# A nanobody on the helical face of a four-helix bundle

The surface covered by this nanobody lay across the helices of a four-helix bundle protein from Roseisolibacter sp. H3M3-2. It mixed aromatic and aliphatic patches with exposed acidic and basic side chains. The binding effects and structures described here were computed, and none was measured.

Target sequence: MREPLRSHEPAASYHELRAWQQAIRLTETLGPLTAALHRSERRALGDQLMRAATSVHANTAEGSGRAGRRDMLRFLTIAWSSLLEVESHLVEAASIPRCPRALVSDARAEARRAGILLAALRRSLST

Starting nanobody: DVQLQASGGGSVQAGGSLRLSCVASQNVDDFYLSGWYRQVPGSQRERVALISKYGTLYAGSVEGRFTISRDNAKNSIYLQMNNLKPEDSAVYYCRALGRGTYWGQGTQVTVSS

This is the structural model for those sequences.
Amino acid sequence: MREPLRSHEPAASYHELRAWQQAIRLTETLGPLTAALHRSERRALGDQLMRAATSVHANTAEGSGRAGRRDMLRFLTIAWSSLLEVESHLVEAASIPRCPRALVSDARAEARRAGILLAALRRSLST
Amino acid sequence: DVQLQASGGGSVQAGGSLRLSCVASQNVDDFYLSGWYRQVPGSQRERVALISKYGTLYAGSVEGRFTISRDNAKNSIYLQMNNLKPEDSAVYYCRALGRGTYWGQGTQVTVSS
Repeated sequence: MREPLRSHEPAASYHELRAWQQAIRLTETLGPLTAALHRSERRALGDQLMRAATSVHANTAEGSGRAGRRDMLRFLTIAWSSLLEVESHLVEAASIPRCPRALVSDARAEARRAGILLAALRRSLST
Repeated sequence: DVQLQASGGGSVQAGGSLRLSCVASQNVDDFYLSGWYRQVPGSQRERVALISKYGTLYAGSVEGRFTISRDNAKNSIYLQMNNLKPEDSAVYYCRALGRGTYWGQGTQVTVSS
């Protein structure tokens, strides 16, 4: 049985995944929103948002380092669950009067893009 | 509150190298995300490189030439810039995302032909 071909630069291979790149951009976008949540006395929600968003790209990176498709898909499913958690927290953030709606809208757009890419990646591995 | 101090800019000929440093007032491993941005007068700041404890992301224009790294013992985030081009001339800013968003002061990079 031949071993699957691997990238010459293992860490760089998942850095080229669009799903991972978009998950990083989601985390980047949350900065202003979490600052606004802190000012609205909702620091716990801001922290939960950041932890969930970080988990999306962490588990995407972890999955890309796995040798088998089943194991890779397992981590990408955890990443997907973390993305659903982000979406749930964004719905809660949208209900906070002092939280700027534009910041929530920007984050939801980035989360949607991450979801599309992550779903496509998971489908490609489910054959 | 978190403070970031950027340094290491300067003038260099095309093809040269520079290393930017950003010293934080706290453990850099505690940031959710850190990075370097750059700004040319009259333009918006643009993303150059991002780093978390899980990996790095580069702008396409710098990939393969720039390397972002961090050193928790020195509370520092670095940008190693190799094979510099005139297009890389800008003010460079470090940024950290923790409990808030923090920006360093700019450091000028000038690359001459």

Residues are numbered sequentially along each chain, without an antibody numbering scheme. Every mutation was in the binder, and each candidate was compared with its parent, the best design up to that point.

In the starting model, the binder's CDR1 lay against the target's I24, T27, E28, M50 and R51, while CDR2 reached from Q21 to A58. CDR3 met the target's G31, R43, D47 and M50. The framework also took part, with the binder's Y37 hydrogen-bonding to the target's E28 and its R47 forming a salt bridge there.

## The CDR loops across the helices

The first candidate combined Y32->W, L50->N and T56->V, for a large predicted loss. The binder's Y32 had rested on the target's M50 and R51, and its L50 on I24 and E28, whereas T56 only grazed H15 and W20. The candidate could not be placed reliably, so its new contacts were unknown. A bulkier ring and a polar replacement for leucine may each have disturbed the packing.

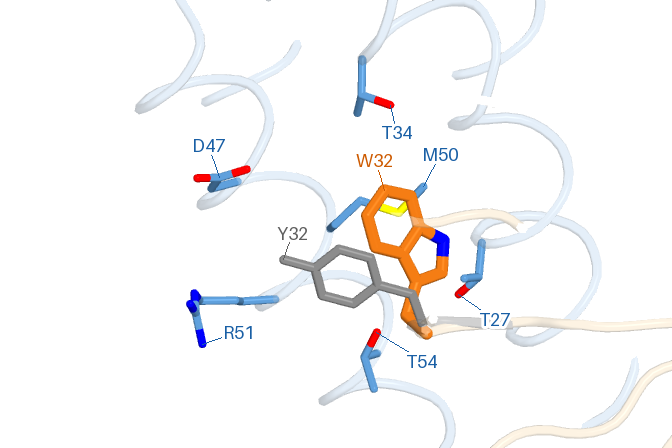
Y32->W on the parent's pose near the target's M50 and R51, with the old side chain gray, the new one orange and target residues blue. In every panel, a dashed line is a polar contact in that particular model; the discussion ignores those that don't recur across predictions.

With L33->E and R99->Y, predicted binding was much weaker, and no dependable pose emerged. The binder's L33 had covered the target's I24, T27 and E28, so a glutamate there would plausibly face a like charge. Tyrosine also removed the salt bridge from the binder's R99 to the target's D47.

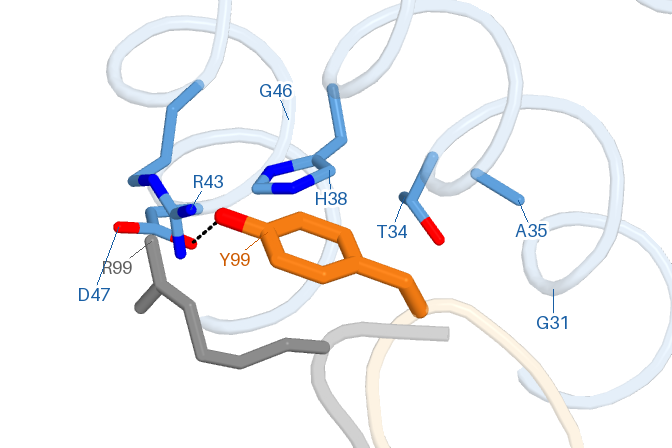
R99->Y near the target's H38, R43 and D47.

Y32->E with Y54->F brought a large predicted loss. The binder's Y54 had packed against the target's T54, H57 and A58 and hydrogen-bonded through its backbone to Y14. Phenylalanine could in principle do both, which cast suspicion on the charge introduced beside the target's M50, but the uncertain pose left this open.

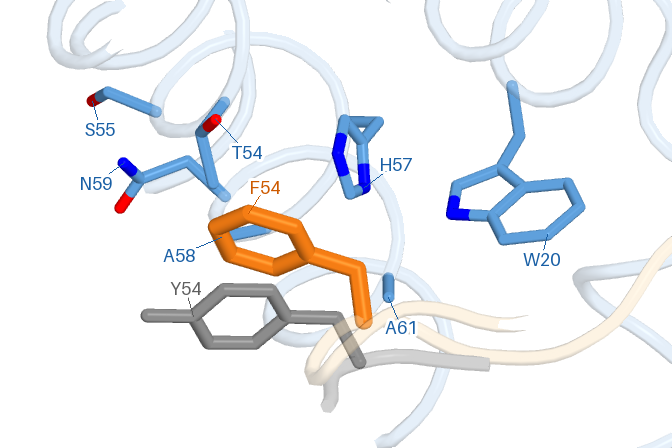
Y54->F on the parent's pose near the target's W20, T54, H57 and A58.

Pairing L33->Y with T56->W made predicted binding far weaker. Both mutations added large rings, one over the target's I24, T27 and E28 and the other beside H15 and W20. Crowding was a possible cause, though there was no trustworthy model to show it.

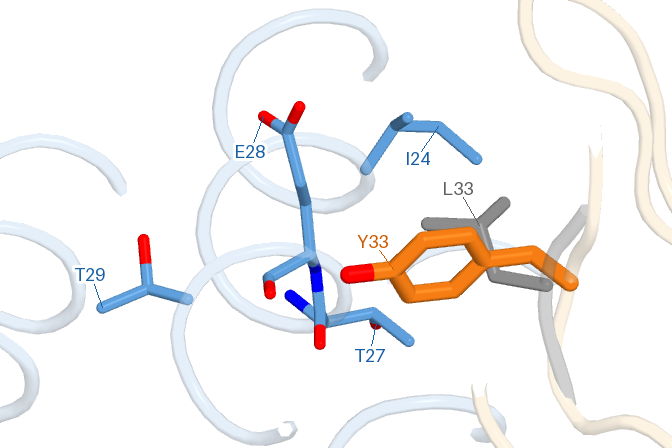
L33->Y on the parent's pose near the target's I24, T27 and E28.

S52->T, L97->I and R99->V together gave a predicted gain, and this candidate became the parent. The methyl-bearing T52 packed against the target's I24 and H57, which serine had only brushed, although the binder's L33 lost touch with I24. I97 kept the contact with the target's G31 and exchanged M50 for E28. V99 leaned on the target's H38, giving up the arginine's salt bridge to D47 but also its closeness to the like-charged R43. That bridge was evidently dispensable in this combination, though no single mutation could be credited.

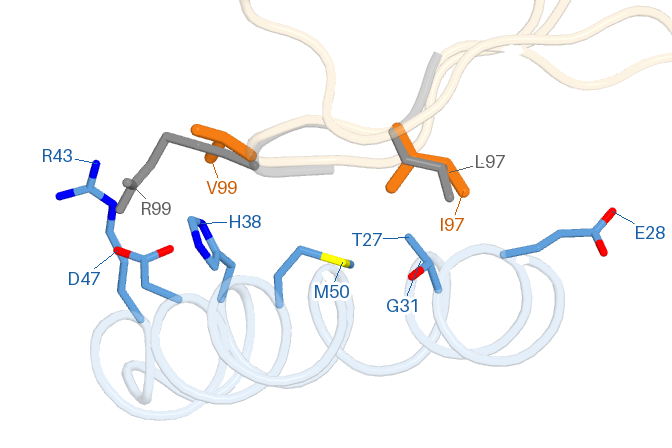
L97->I and R99->V near the target's E28, G31, H38, R43, D47 and M50.

## CDR3 and the neighboring contacts

Under I97->L and T101->D, predicted binding was stronger, and both mutations were carried forward. Leucine returned to the target's G31 and M50. The binder's T101 had hydrogen-bonded to the backbone of G31, whereas D101 simply lay against that residue, whose lack of a side chain allows a close approach. These contacts did not clearly explain the gain.

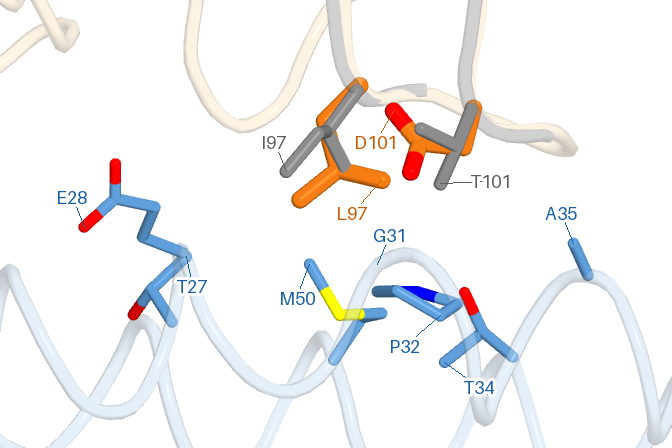
I97->L and T101->D near the target's E28, G31 and M50.

A large predicted loss followed Y32->D, Y54->P and D101->P, and the pose became uncertain. The mutations removed the binder's rings from the target's M50 and from H57 and A58. Proline also restricts a loop and lacks an amide hydrogen, so it may have disrupted the backbone bond to the target's Y14.

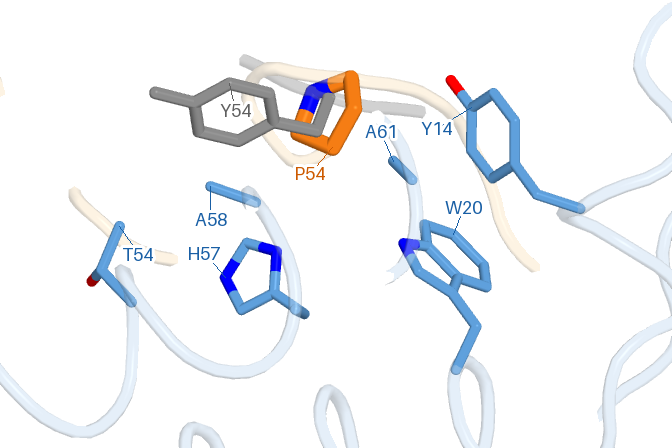
Y54->P on the parent's pose near the target's Y14, H57 and A58.

The candidate with Y58->F, V99->K and D101->F was predicted to bind much more weakly and had no settled placement. The binder's Y58 had touched the target's H8 and shared a backbone hydrogen bond with R6, neither of which obviously required its hydroxyl. Likelier problems were a positive charge near the target's R43 and a bulky ring against G31.

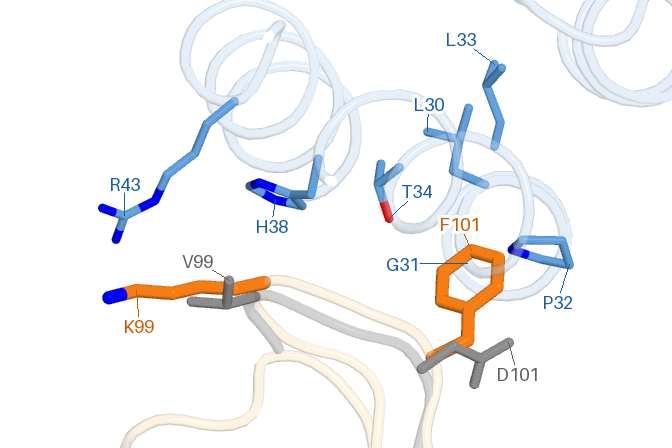
D101->F and V99->K on the parent's pose near the target's G31, H38 and R43.

## CDR1 and CDR2 on the nonpolar patches

For L33->G, T52->N and Y54->H, the result was a large predicted loss, without a reliable structure. Glycine removed the side chain that had covered the target's T27 and E28, and both CDR2 residues packed against the target's H57 became more polar. Reduced nonpolar contact was a reasonable inference.

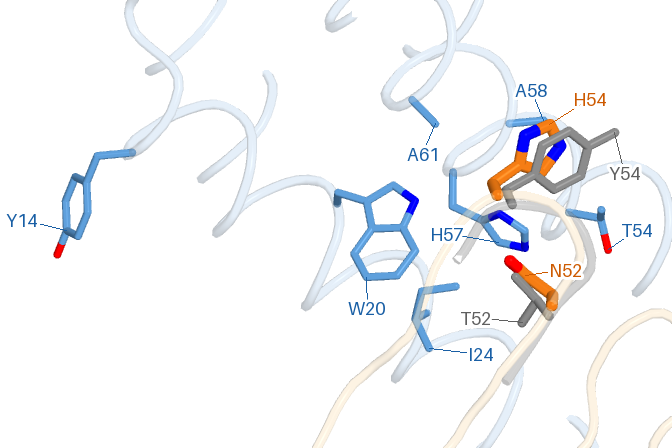
Y54->H and T52->N near the target's W20, H57 and A58.

Predicted binding fell sharply with L33->Y, L50->F and L57->N. In this parent, the binder's L50 touched the target's L5, and its L57 nestled among L5, W20, Q21 and I24. Asparagine would probably suit that largely nonpolar patch poorly, and the new rings may have been too large. No credible pose was available to separate these possibilities.

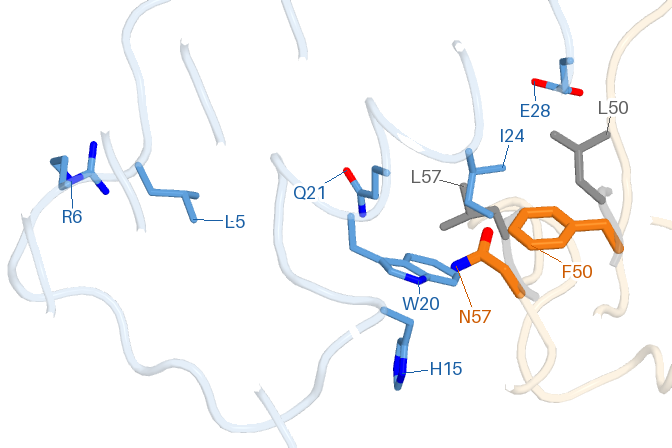
L57->N and L50->F near the target's L5, W20, Q21 and I24.

Y32->R and L97->V produced a large predicted loss. The nanobody shifted, so that R32 lay on the target's W20 instead of M50, and V97 only skimmed A61 and S64, having left G31 and M50. The binder's R47 also stopped packing against the target's E28. Arginine may have been unwelcome near the target's R51, or valine too short to hold its place.

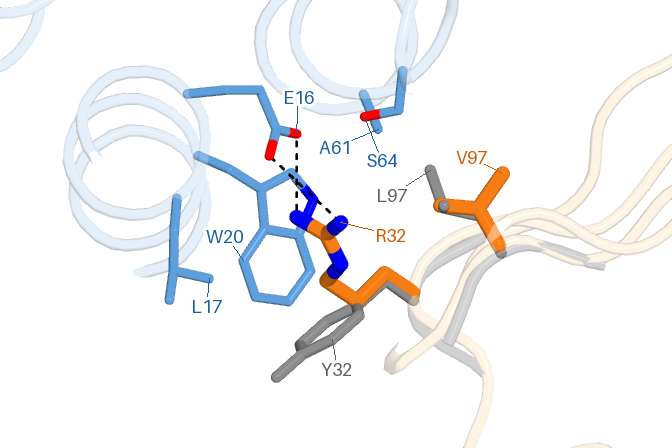
Y32->R and L97->V, with the old binder laid onto the new pose, near the target's W20, A61 and S64.

When Y32->H, L50->H and D101->N were combined, predicted binding was far weaker and the placement unresolved. The histidines put more polar rings where the binder had met the target's M50 and L5, which may have cost hydrophobic packing. Asparagine kept aspartate's size beside the target's G31 but removed its charge.

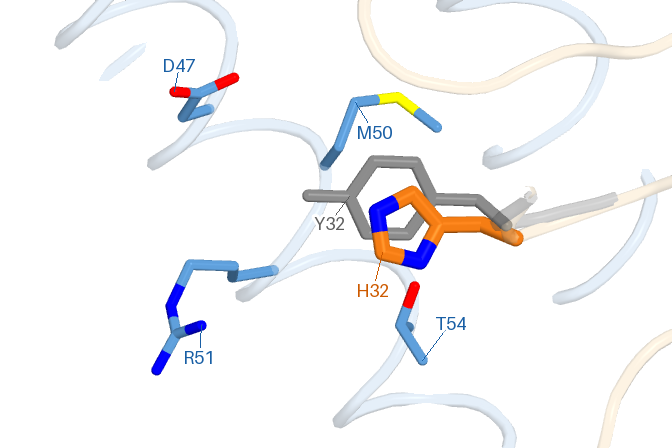
Y32->H on the parent's pose near the target's M50 and R51.

Y32->P with D101->S led to a large predicted loss. Proline could have both reshaped CDR1 and uncovered the target's M50, while serine offered less surface to G31. Without a dependable model, these remained inferences.

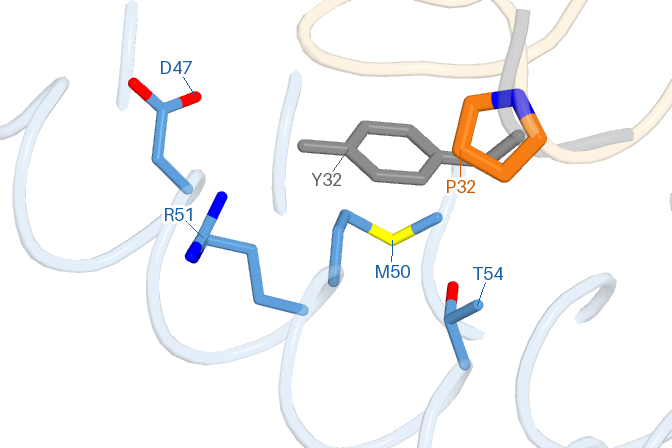
Y32->P on the parent's pose near the target's M50 and R51.

## The helix bearing E28 and H38

D30->S, L97->I and V99->S yielded a predicted gain and defined the next parent. Neither residue at binder position 30 made steady contact with the target. I97 again settled on the target's E28 and G31, leaving M50. Where valine had only grazed H38 and R43, S99 formed a backbone hydrogen bond to the target's H38, perhaps because a smaller side chain let the loop approach. Both directions of the leucine and isoleucine exchange had now accompanied gains, so neither residue was shown to be superior.

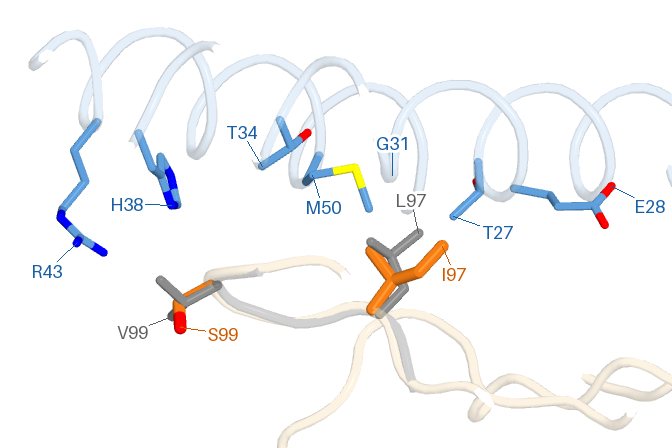
L97->I and V99->S near the target's E28, G31, H38 and M50.

L33->S, L50->K and D101->K left predicted binding much weaker, with no convincing pose. Serine would cover less of the target's T27 and E28, and lysine at position 50 put a charge where leucine had met the target's I24. The charge beside the target's G31 was reversed as well.

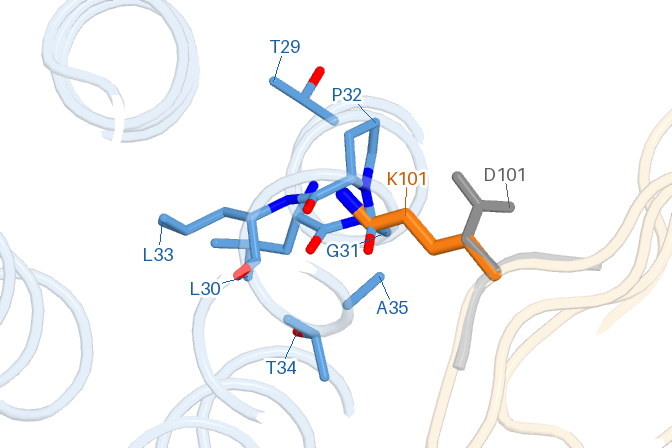
D101->K on the parent's pose near the target's G31, P32 and T34.

## Contacts around the target's H57 and E28

The combination of Y54->F, G55->M and R95->N registered a large predicted loss and could not be positioned with confidence. The binder's R95 had formed a salt bridge with the target's E28, which neutral asparagine could not reproduce. Methionine may also have strained the loop where G55 passed the target's Y14 and W20. Phenylalanine's effect was again not isolated.

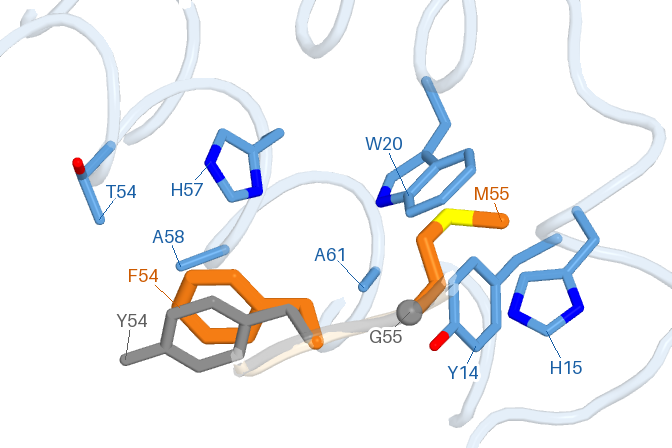
Y54->F and G55->M on the parent's pose near the target's Y14, W20 and H57.

With Y32->F, Y54->W and I97->M, predicted binding was far weaker. The pose moved, and F32 added the target's T27 and T54 to its M50 contact. W54 reached W20 and A61 and kept H57 and A58, but lost T54 and the bond to Y14, while M97 traded G31 for T27 and M50. The binder's L33 slid from the target's E28 to I24, its T52 left H57, and R95's salt bridge to E28 became a hydrogen bond to that residue's backbone. The added packing apparently did not repay the displaced interactions.

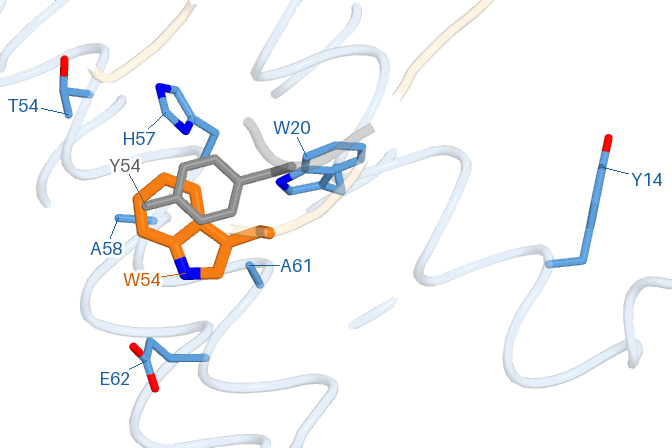
Y54->W near the target's Y14, W20, H57, A58 and A61.

T56->E, R95->P and I97->A resulted in a large predicted loss, and no firm pose was found. Proline removed the salt bridge to the target's E28, and alanine would reach less far toward E28 and G31, so both plausibly loosened CDR3. The threonine replaced by glutamate had been in only glancing contact with the target's H15 and W20.

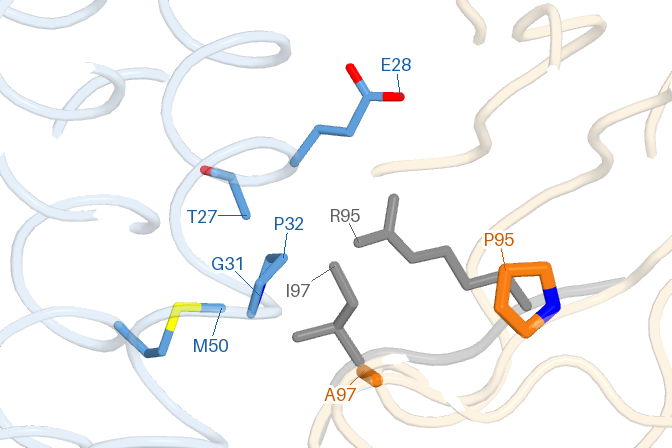
I97->A and R95->P on the parent's pose near the target's E28 and G31.

## The whole interface

The best design was the candidate made with D30->S, L97->I and V99->S. Relative to the start it carried D30->S, S52->T, L97->I, R99->S and T101->D. Its predicted binding was far stronger, and its interface was modelled with confidence.

Final nanobody: DVQLQASGGGSVQAGGSLRLSCVASQNVDSFYLSGWYRQVPGSQRERVALITKYGTLYAGSVEGRFTISRDNAKNSIYLQMNNLKPEDSAVYYCRAIGSGDYWGQGTQVTVSS

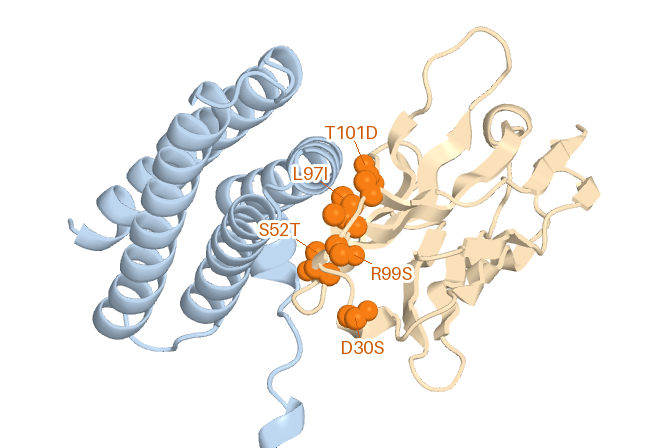
The final complex, with the target pale blue, the binder pale orange and side chains that differ from the start as orange spheres.

The predictions favored a binder that surrounded the target's E28, with salt bridges from R47 and R95, a hydrogen bond from Y37 and packing from L33. They favored tyrosine at binder position 32 over the target's M50, and at 54 against T54, H57 and A58, with a backbone bond to Y14. Leucines at 50 and 57 covered the target's I24, and threonine at 52 met H57. In CDR3, the favored residues were leucine or isoleucine at 97, a small uncharged residue at 99 near the target's H38, and aspartate at 101 against G31.

The predictions argued against replacing either tyrosine or R95, putting polar or bulky residues in place of the leucines at 33, 50 and 57, and introducing proline at these loop contacts. Because every candidate carried several mutations, those preferences rested on combinations and were not established for any position alone.